# Mutations in a nanobody against citrate lyase acyl carrier protein

The target was the citrate lyase acyl carrier protein from Sporomusaceae.

Target sequence: MVLQTTAQAGTLESSDVMITVSPLPAGSGVEMELTSVVMKQYGEQIRSLMLEMLQEAQLTDVKLLVNDRGALECTLRARLTTALRRSCDEA

Starting nanobody, numbered sequentially along the chain: QVQLQESGGGSVQAGGSLRLSCVASGSSVSNLLTDWYRQAPGKQRELVAGISLSGNTKYGDFVKGRFTISRDNAKNTVYLQMDSLKPEDTAVYYCAALDTSDEYRVRAYWGHGTQVTVSS

This is the structural model for those sequences.
């Protein structure tokens, strides 16, 4: 499955996350830029979650910008899901 | 769990036509972003056509107006009409779907593929 356009979901408010997804050329793999107010404590877990979700969607060649303001796992999942749907549905 | 079953593949001479079907179960095709991909031996899998939730269509550049994707919600089926077939179209054709109906997960599903062979 292939992303169609750059799309975004979420906010930069406290306890939220802003996620931007963009298509990359074939063969690029996943590029991720992660910024988090809890980077030292949870940065690896957030990164692993984002990669796991992309793997379940079988999406490759994706640029992922994650600007986390302390989001719970359910919020991280919801924002990525929305961003991916927006990118794939061209809505 | 979504399952996809392709059918309609076979052998045809150049210039001929085939219609591929992808029947979904476990979800309505109206809730799936559905694509057709193809893969020839020794080549990378490539997008042939896709249909969005709202019915917007997309095509790989090589299609050049020869193929048409469509969706029939009553039969829970997505079709690929292939006209003016060329030997270069010989490949295994896969139906793939992206299920975004779960707020917390995005999952991809693939059929097993159907062989299309176009002889000169």
């Amino acid at each position: 499955m292939v992303l169609q356009t750059t799309a975004q979901a979420g906010t930069l408010e406290s306890s939220d996350v802003m996620i931007t997804v963009s298509p990359l050329p074939a063969g690029s793999g996943v590029e991720m830029e992660l910024t988090s107010v809890v980077m030292k404590q949870y940065g690896e877990q957030i990164r692993s979650l984002m990669l796991e979700m992309l793997q379940e969607a079988q999406l490759t060649d994706v640029k992922l910008l994650v600007n986390d303001r302390g989001a719970l796992e359910c919020t991280l999942r919801a924002r990525l899901t929305t961003a991916l749907r927006r990118s794939c549905d061209e809505a | 769990q979504v399952q996809l079953q392709e059918s309609g593949g076979g052998s045809v001479q150049a210039g001929g036509s085939l219609r591929l079907s992808c029947v979904a179960s476990g979800s309505s095709v109206s809730n799936l972003l559905t694509d057709w991909y193809r893969q020839a031996p020794g080549k990378q899998r490539e997008l042939v056509a896709g249909i969005s939730l709202s019915g917007n269509t997309k095509y790989g550049d090589f299609v050049k107006g020869r193929f048409t994707i469509s969706r029939d919600n009553a039969k829970n089926t997505v079709y690929l009409q292939m006209d003016s077939l060329k030997p270069e179209d010989t490949a295994v054709y896969y139906c793939a779907a992206l299920d975004t109906s779960d707020e917390y997960r995005v999952r991809a599903y693939w059929g097993h593929g159907t062989q299309v062979t176009v002889s000169s």

All structures and binding effects described here were computed, not measured.

## A108R

The CDR3 mutation A108R gave a poorer predicted binder than the starting design. Arginine kept alanine's backbone hydrogen bond with target Glu56 but exchanged packing on Ala57 for a bond to its backbone. Binder Tyr37 also lost its packing on target Met1, suggesting that the longer side chain disturbed the fit.

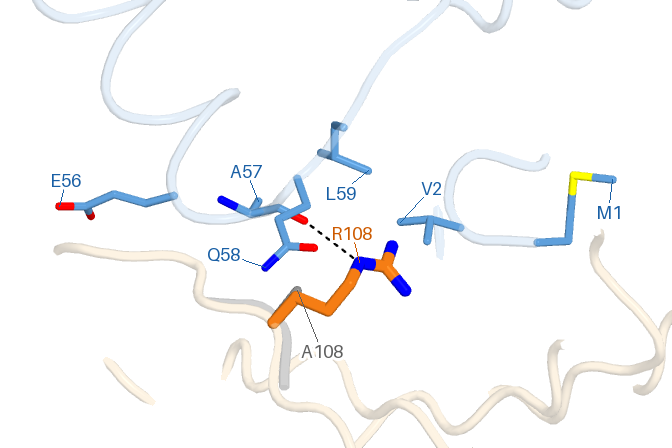
A108R near target Glu56, Ala57 and Gln58, with the old side chain gray, the new one orange and target residues blue. The close-ups each come from a single predicted structure, whose polar contacts are dashed; the description keeps to bonds found in a majority of the models.

## Y104R

With Y104R in CDR3, the modelled interface deteriorated sharply. Tyrosine had rested against Cys74, Arg77 and Ala78 on a target helix, whereas the mutant could not be placed reliably. A positive charge may have been unfavorable beside target Arg77.

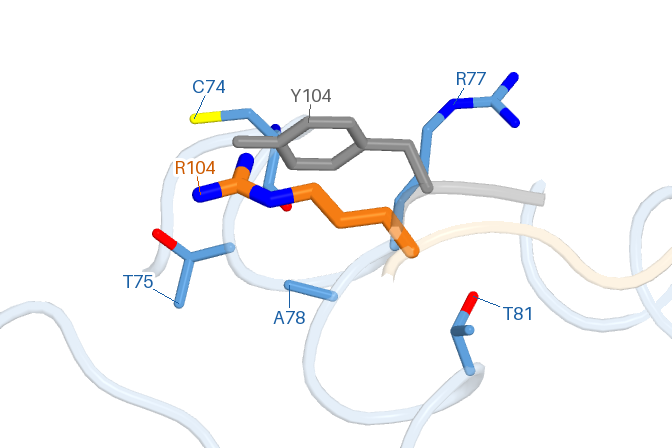
Y104R overlaid on the earlier pose, beside target Cys74, Arg77 and Ala78.

## Y104V

Y104V was predicted to bind far worse than the starting design. Its binding position was also uncertain. Because valine is small and uncharged, loss of the broad aromatic ring offered a better explanation for both substitutions than repulsion alone.

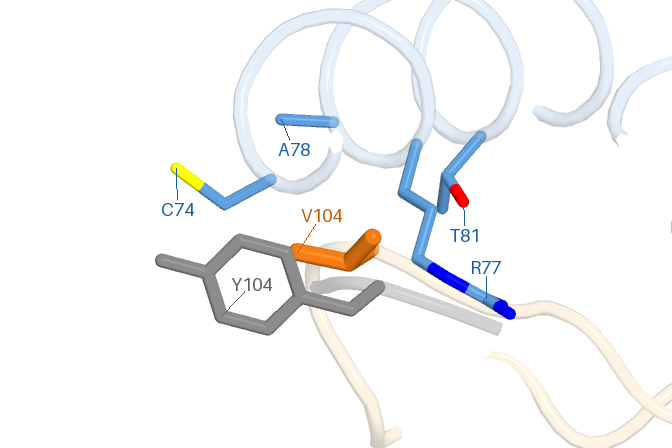
Y104V overlaid on the earlier pose, beside target Cys74, Arg77 and Ala78.

## D35N

D35N in CDR1 was predicted to be severely damaging. Aspartate had only grazed target Met1, yet its neutral counterpart left the nanobody without a dependable pose. The contacts did not explain so large an effect.

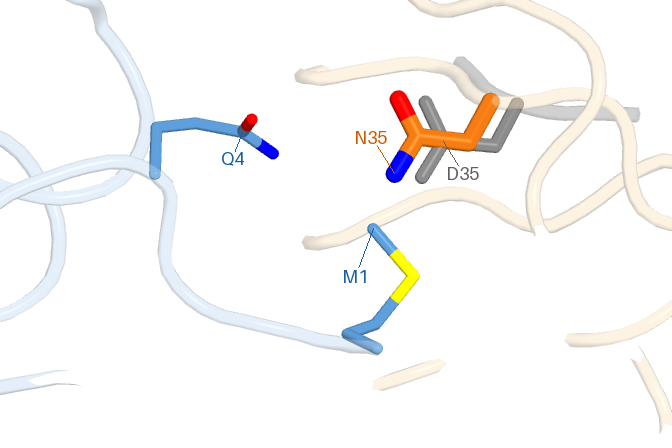
D35N with target Met1 and Gln4.

## V106Y

The CDR3 mutation V106Y produced a much poorer predicted binder. Valine had nestled among target Ala57, Thr81 and Leu84, sharing a backbone hydrogen bond with Ala57. No convincing arrangement emerged with tyrosine, whose ring was probably too large for this space.

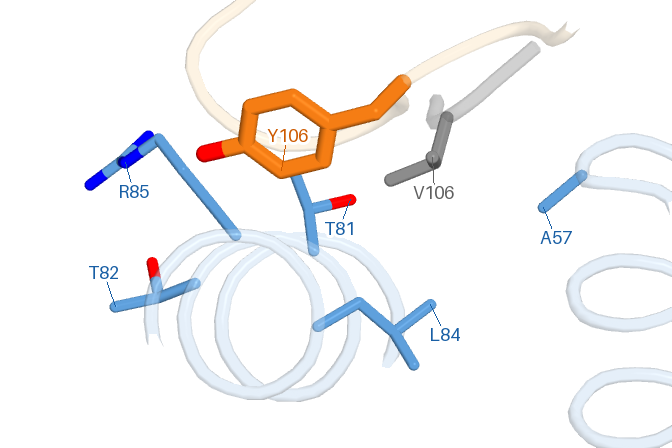
V106Y overlaid on the earlier pose, among target Ala57, Thr81 and Leu84.

## E103W

The design carrying E103W in CDR3 was predicted to bind worse. Glutamate had made a backbone hydrogen bond to target Thr81, while tryptophan met target Glu44 and Arg47 in a different pose. The original site may have accommodated its bulk poorly.

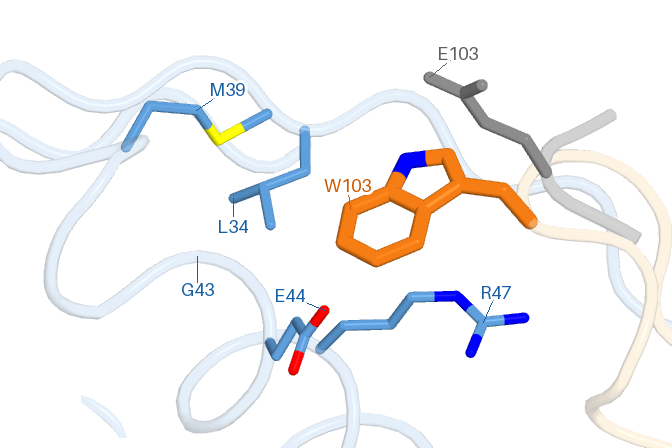
E103W near target Glu44 and Arg47, with the old binder overlaid on the new pose.

## T100L

T100L in CDR3 was predicted to be advantageous and replaced the starting design as the running best. Leucine retained threonine's packing on target Arg85 and added a backbone hydrogen bond to it, although binder Leu33 lost its packing on target Asp89. A larger nonpolar side chain plausibly suited the hydrocarbon stem of the arginine.

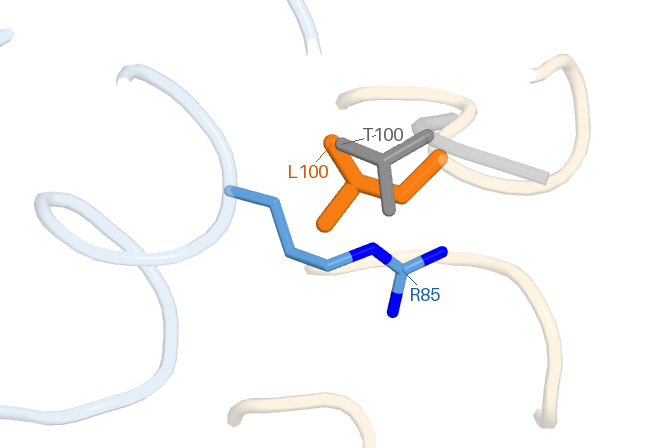
T100L beside target Arg85.

## L53I and E103P

The modelled interface improved with L53I and E103P, and both were carried forward. In CDR2, Ile53 kept the backbone hydrogen bond to target Asp89 and added packing on Arg85. Binder Pro103 lay against target Arg77, Ala78 and Thr81, with a backbone bond to Arg77 replacing the one to Thr81. Elsewhere, binder Leu98 reached target Leu59 and binder Leu100 reached target Leu84, while binder Tyr104 lost some contacts. Proline may have steadied CDR3, but neither mutation was tested alone.

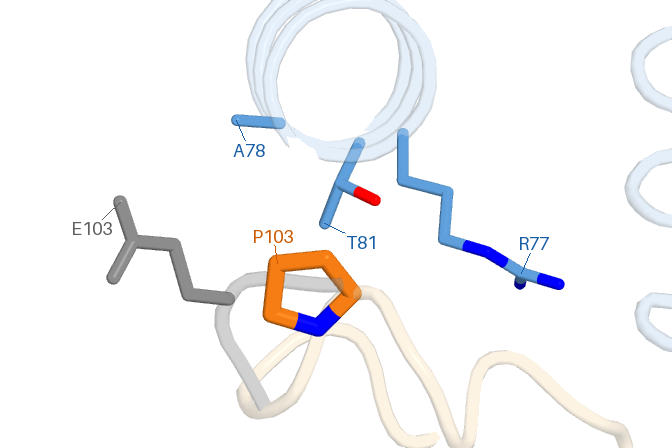
E103P with target Arg77, Ala78 and Thr81.

## S52I and P103N

Together, S52I and P103N gave a far poorer predicted binder than the running best. In CDR2, Ile52 lacked the hydroxyl for serine's hydrogen bond to target Asp89, and binder Ser54 lost its bonds to that residue too. Binder Asn103 only brushed the helix that proline had covered. Either loss could have contributed.

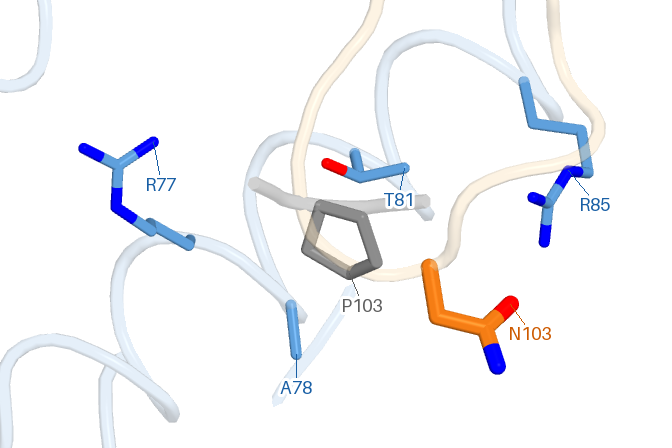
P103N with target Arg77, Ala78, Thr81 and Arg85.

## R107K

R107K in CDR3 was predicted to be tolerated, with essentially no change, and was not retained. Both side chains made only glancing contact with target Glu56 and Ala57, consistent with a peripheral position that accepted either positive residue.

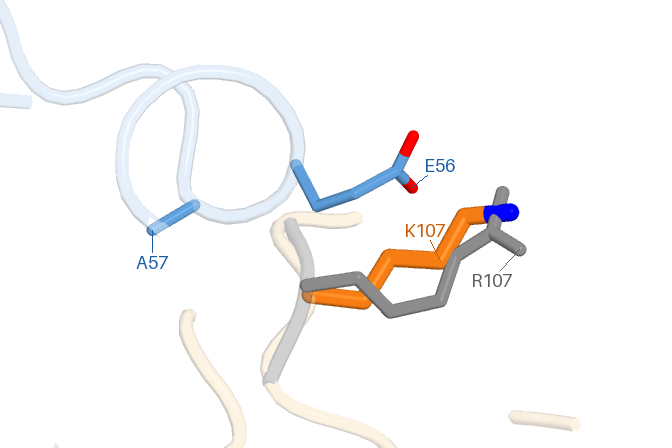
R107K near target Glu56 and Ala57.

## L33F

The design with L33F in CDR1 was predicted to bind better and became the running best. Leucine had packed only against target Cys88, whereas phenylalanine spanned Arg85, Cys88 and Asp89. The ring's wider coverage of the helix end apparently outweighed a lost backbone hydrogen bond between binder Ile53 and target Asp89.

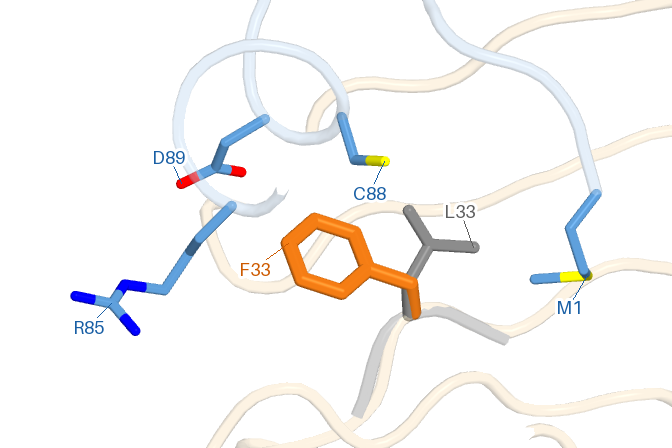
L33F with target Arg85, Cys88 and Asp89.

## F33T and A97G

Combining F33T with A97G was predicted to be damaging. Binder Thr33 scarcely reached target Cys88 and gave up the ring's contacts with Arg85 and Asp89. CDR3 position 97 stayed in marginal contact with target Met1. Lost packing was a plausible cause, although glycine's flexibility could also have mattered.

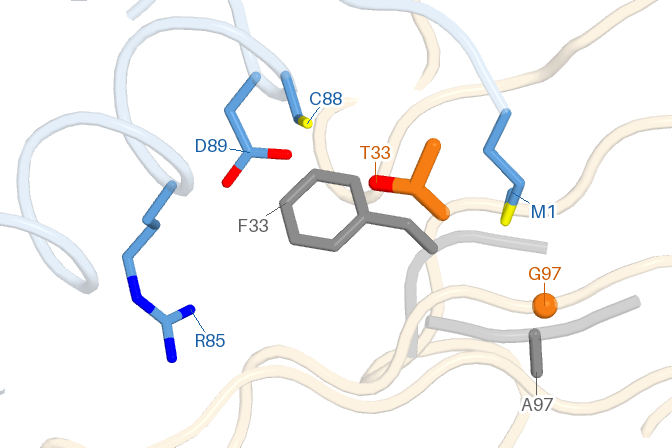
F33T and A97G with target Met1, Arg85, Cys88 and Asp89.

## L100Q

After L100Q, the modelled interface deteriorated greatly. Leucine had lain against target Leu84 and Arg85, but the nanobody now bound in another pose, with glutamine against target Arg47. The polar amide was probably a poor substitute at the nonpolar contact.

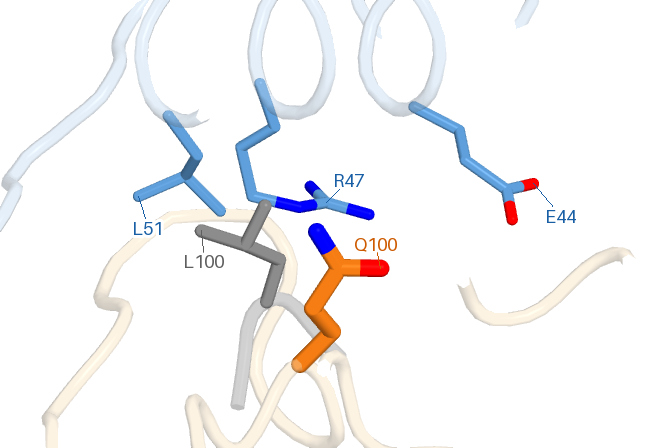
L100Q near target Glu44, Arg47 and Leu51, with the old binder overlaid on the new pose.

## F33I and Y104F

The pair F33I and Y104F yielded a poorer predicted binder. Binder Ile33 kept only target Cys88 from the ring's contacts. Binder Phe104 preserved tyrosine's packing on target Cys74 and Arg77, adding Ala78 and a backbone bond to Arg77. This pattern pointed toward position 33, but a cost from removing the tyrosine hydroxyl could not be excluded.

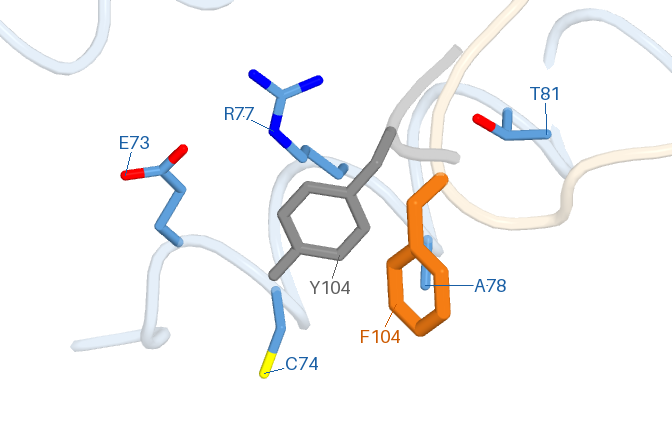
Y104F with target Cys74, Arg77 and Ala78.

## A97P

A97P was predicted to be highly damaging. Alanine had hardly touched target Met1, proline made no lasting target contact, and neighboring binder Leu98 lost its packing on target Leu59. The effect was probably indirect, through proline's constraint on the backbone at the base of CDR3.

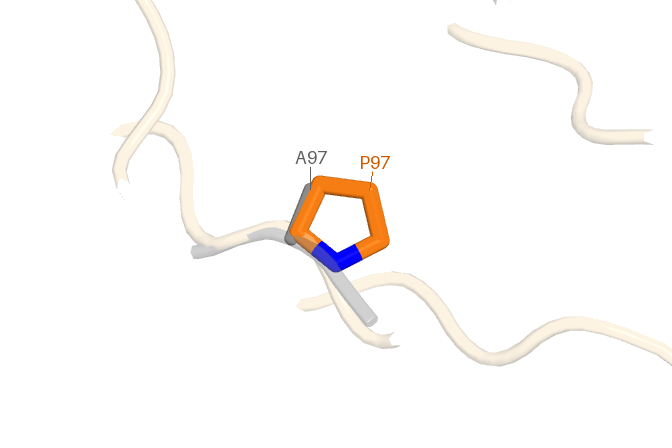
A97P, with no target residue close enough to be drawn.

## F33L and P103E

The design with F33L and P103E, both reversions to starting residues, was predicted to bind much worse. Binder Leu33 packed only on target Cys88, and binder Glu103 offered a backbone bond to target Thr81 without proline's packing. A new salt bridge between binder Arg105 and target Glu56 apparently could not offset the combined losses.

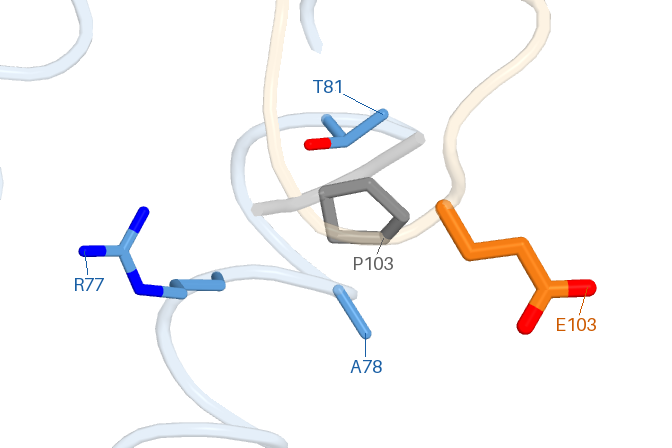
P103E with target Arg77, Ala78 and Thr81.

## L100S

L100S made a far poorer predicted binder than the running best. Serine kept the contacts with target Arg85 and added a hydrogen bond, but no longer reached Leu84. Binder Pro103 also lost its hold on target Arg77. Alongside threonine and glutamine, this suggested that nonpolar bulk mattered more here than hydrogen bonding.

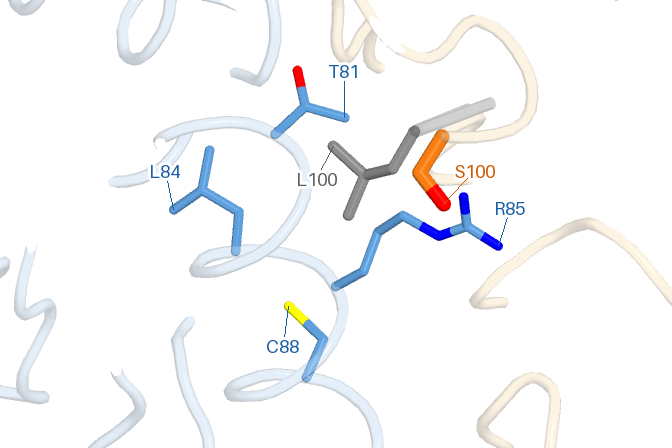
L100S with target Thr81, Leu84, Arg85 and Cys88.

## The design with L33F, L53I, T100L and E103P

The best design overall carried L33F, L53I, T100L and E103P. It was predicted to bind far better than the starting nanobody, and its interface was modelled with confidence.

Final sequence: QVQLQESGGGSVQAGGSLRLSCVASGSSVSNLFTDWYRQAPGKQRELVAGISISGNTKYGDFVKGRFTISRDNAKNTVYLQMDSLKPEDTAVYYCAALDLSDPYRVRAYWGHGTQVTVSS

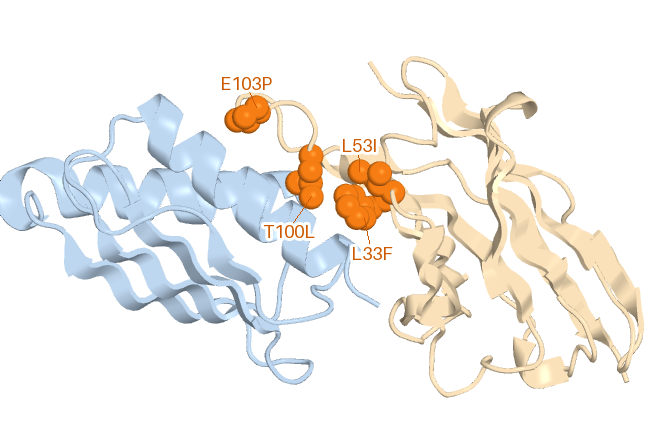
The final complex, with the target pale blue, the binder pale orange and the L33F, L53I, T100L and E103P side chains as orange spheres.

The predictions favored close, largely nonpolar packing along the target's helical surface from Cys74 to Asp89. On the binder, this meant aromatic rings at 33 and 104, leucine at 100 and a compact valine at 106, with proline at 103 favored in combination with Ile53. Polar binder residues Ser52, Ser54 and Asn56 hydrogen-bonded to target Asp89. Binder Tyr37, Leu98, Ala108 and Trp110 together covered target Met1 and the stretch from Glu56 to Leu59.

The predictions disfavored polar residues at binder position 100, smaller ones at 33, loss of the ring at 104, and the bulky replacements tried at 103, 106 and 108. They also favored keeping binder Asp35 and avoiding proline at 97, although both positions made little direct contact with the target.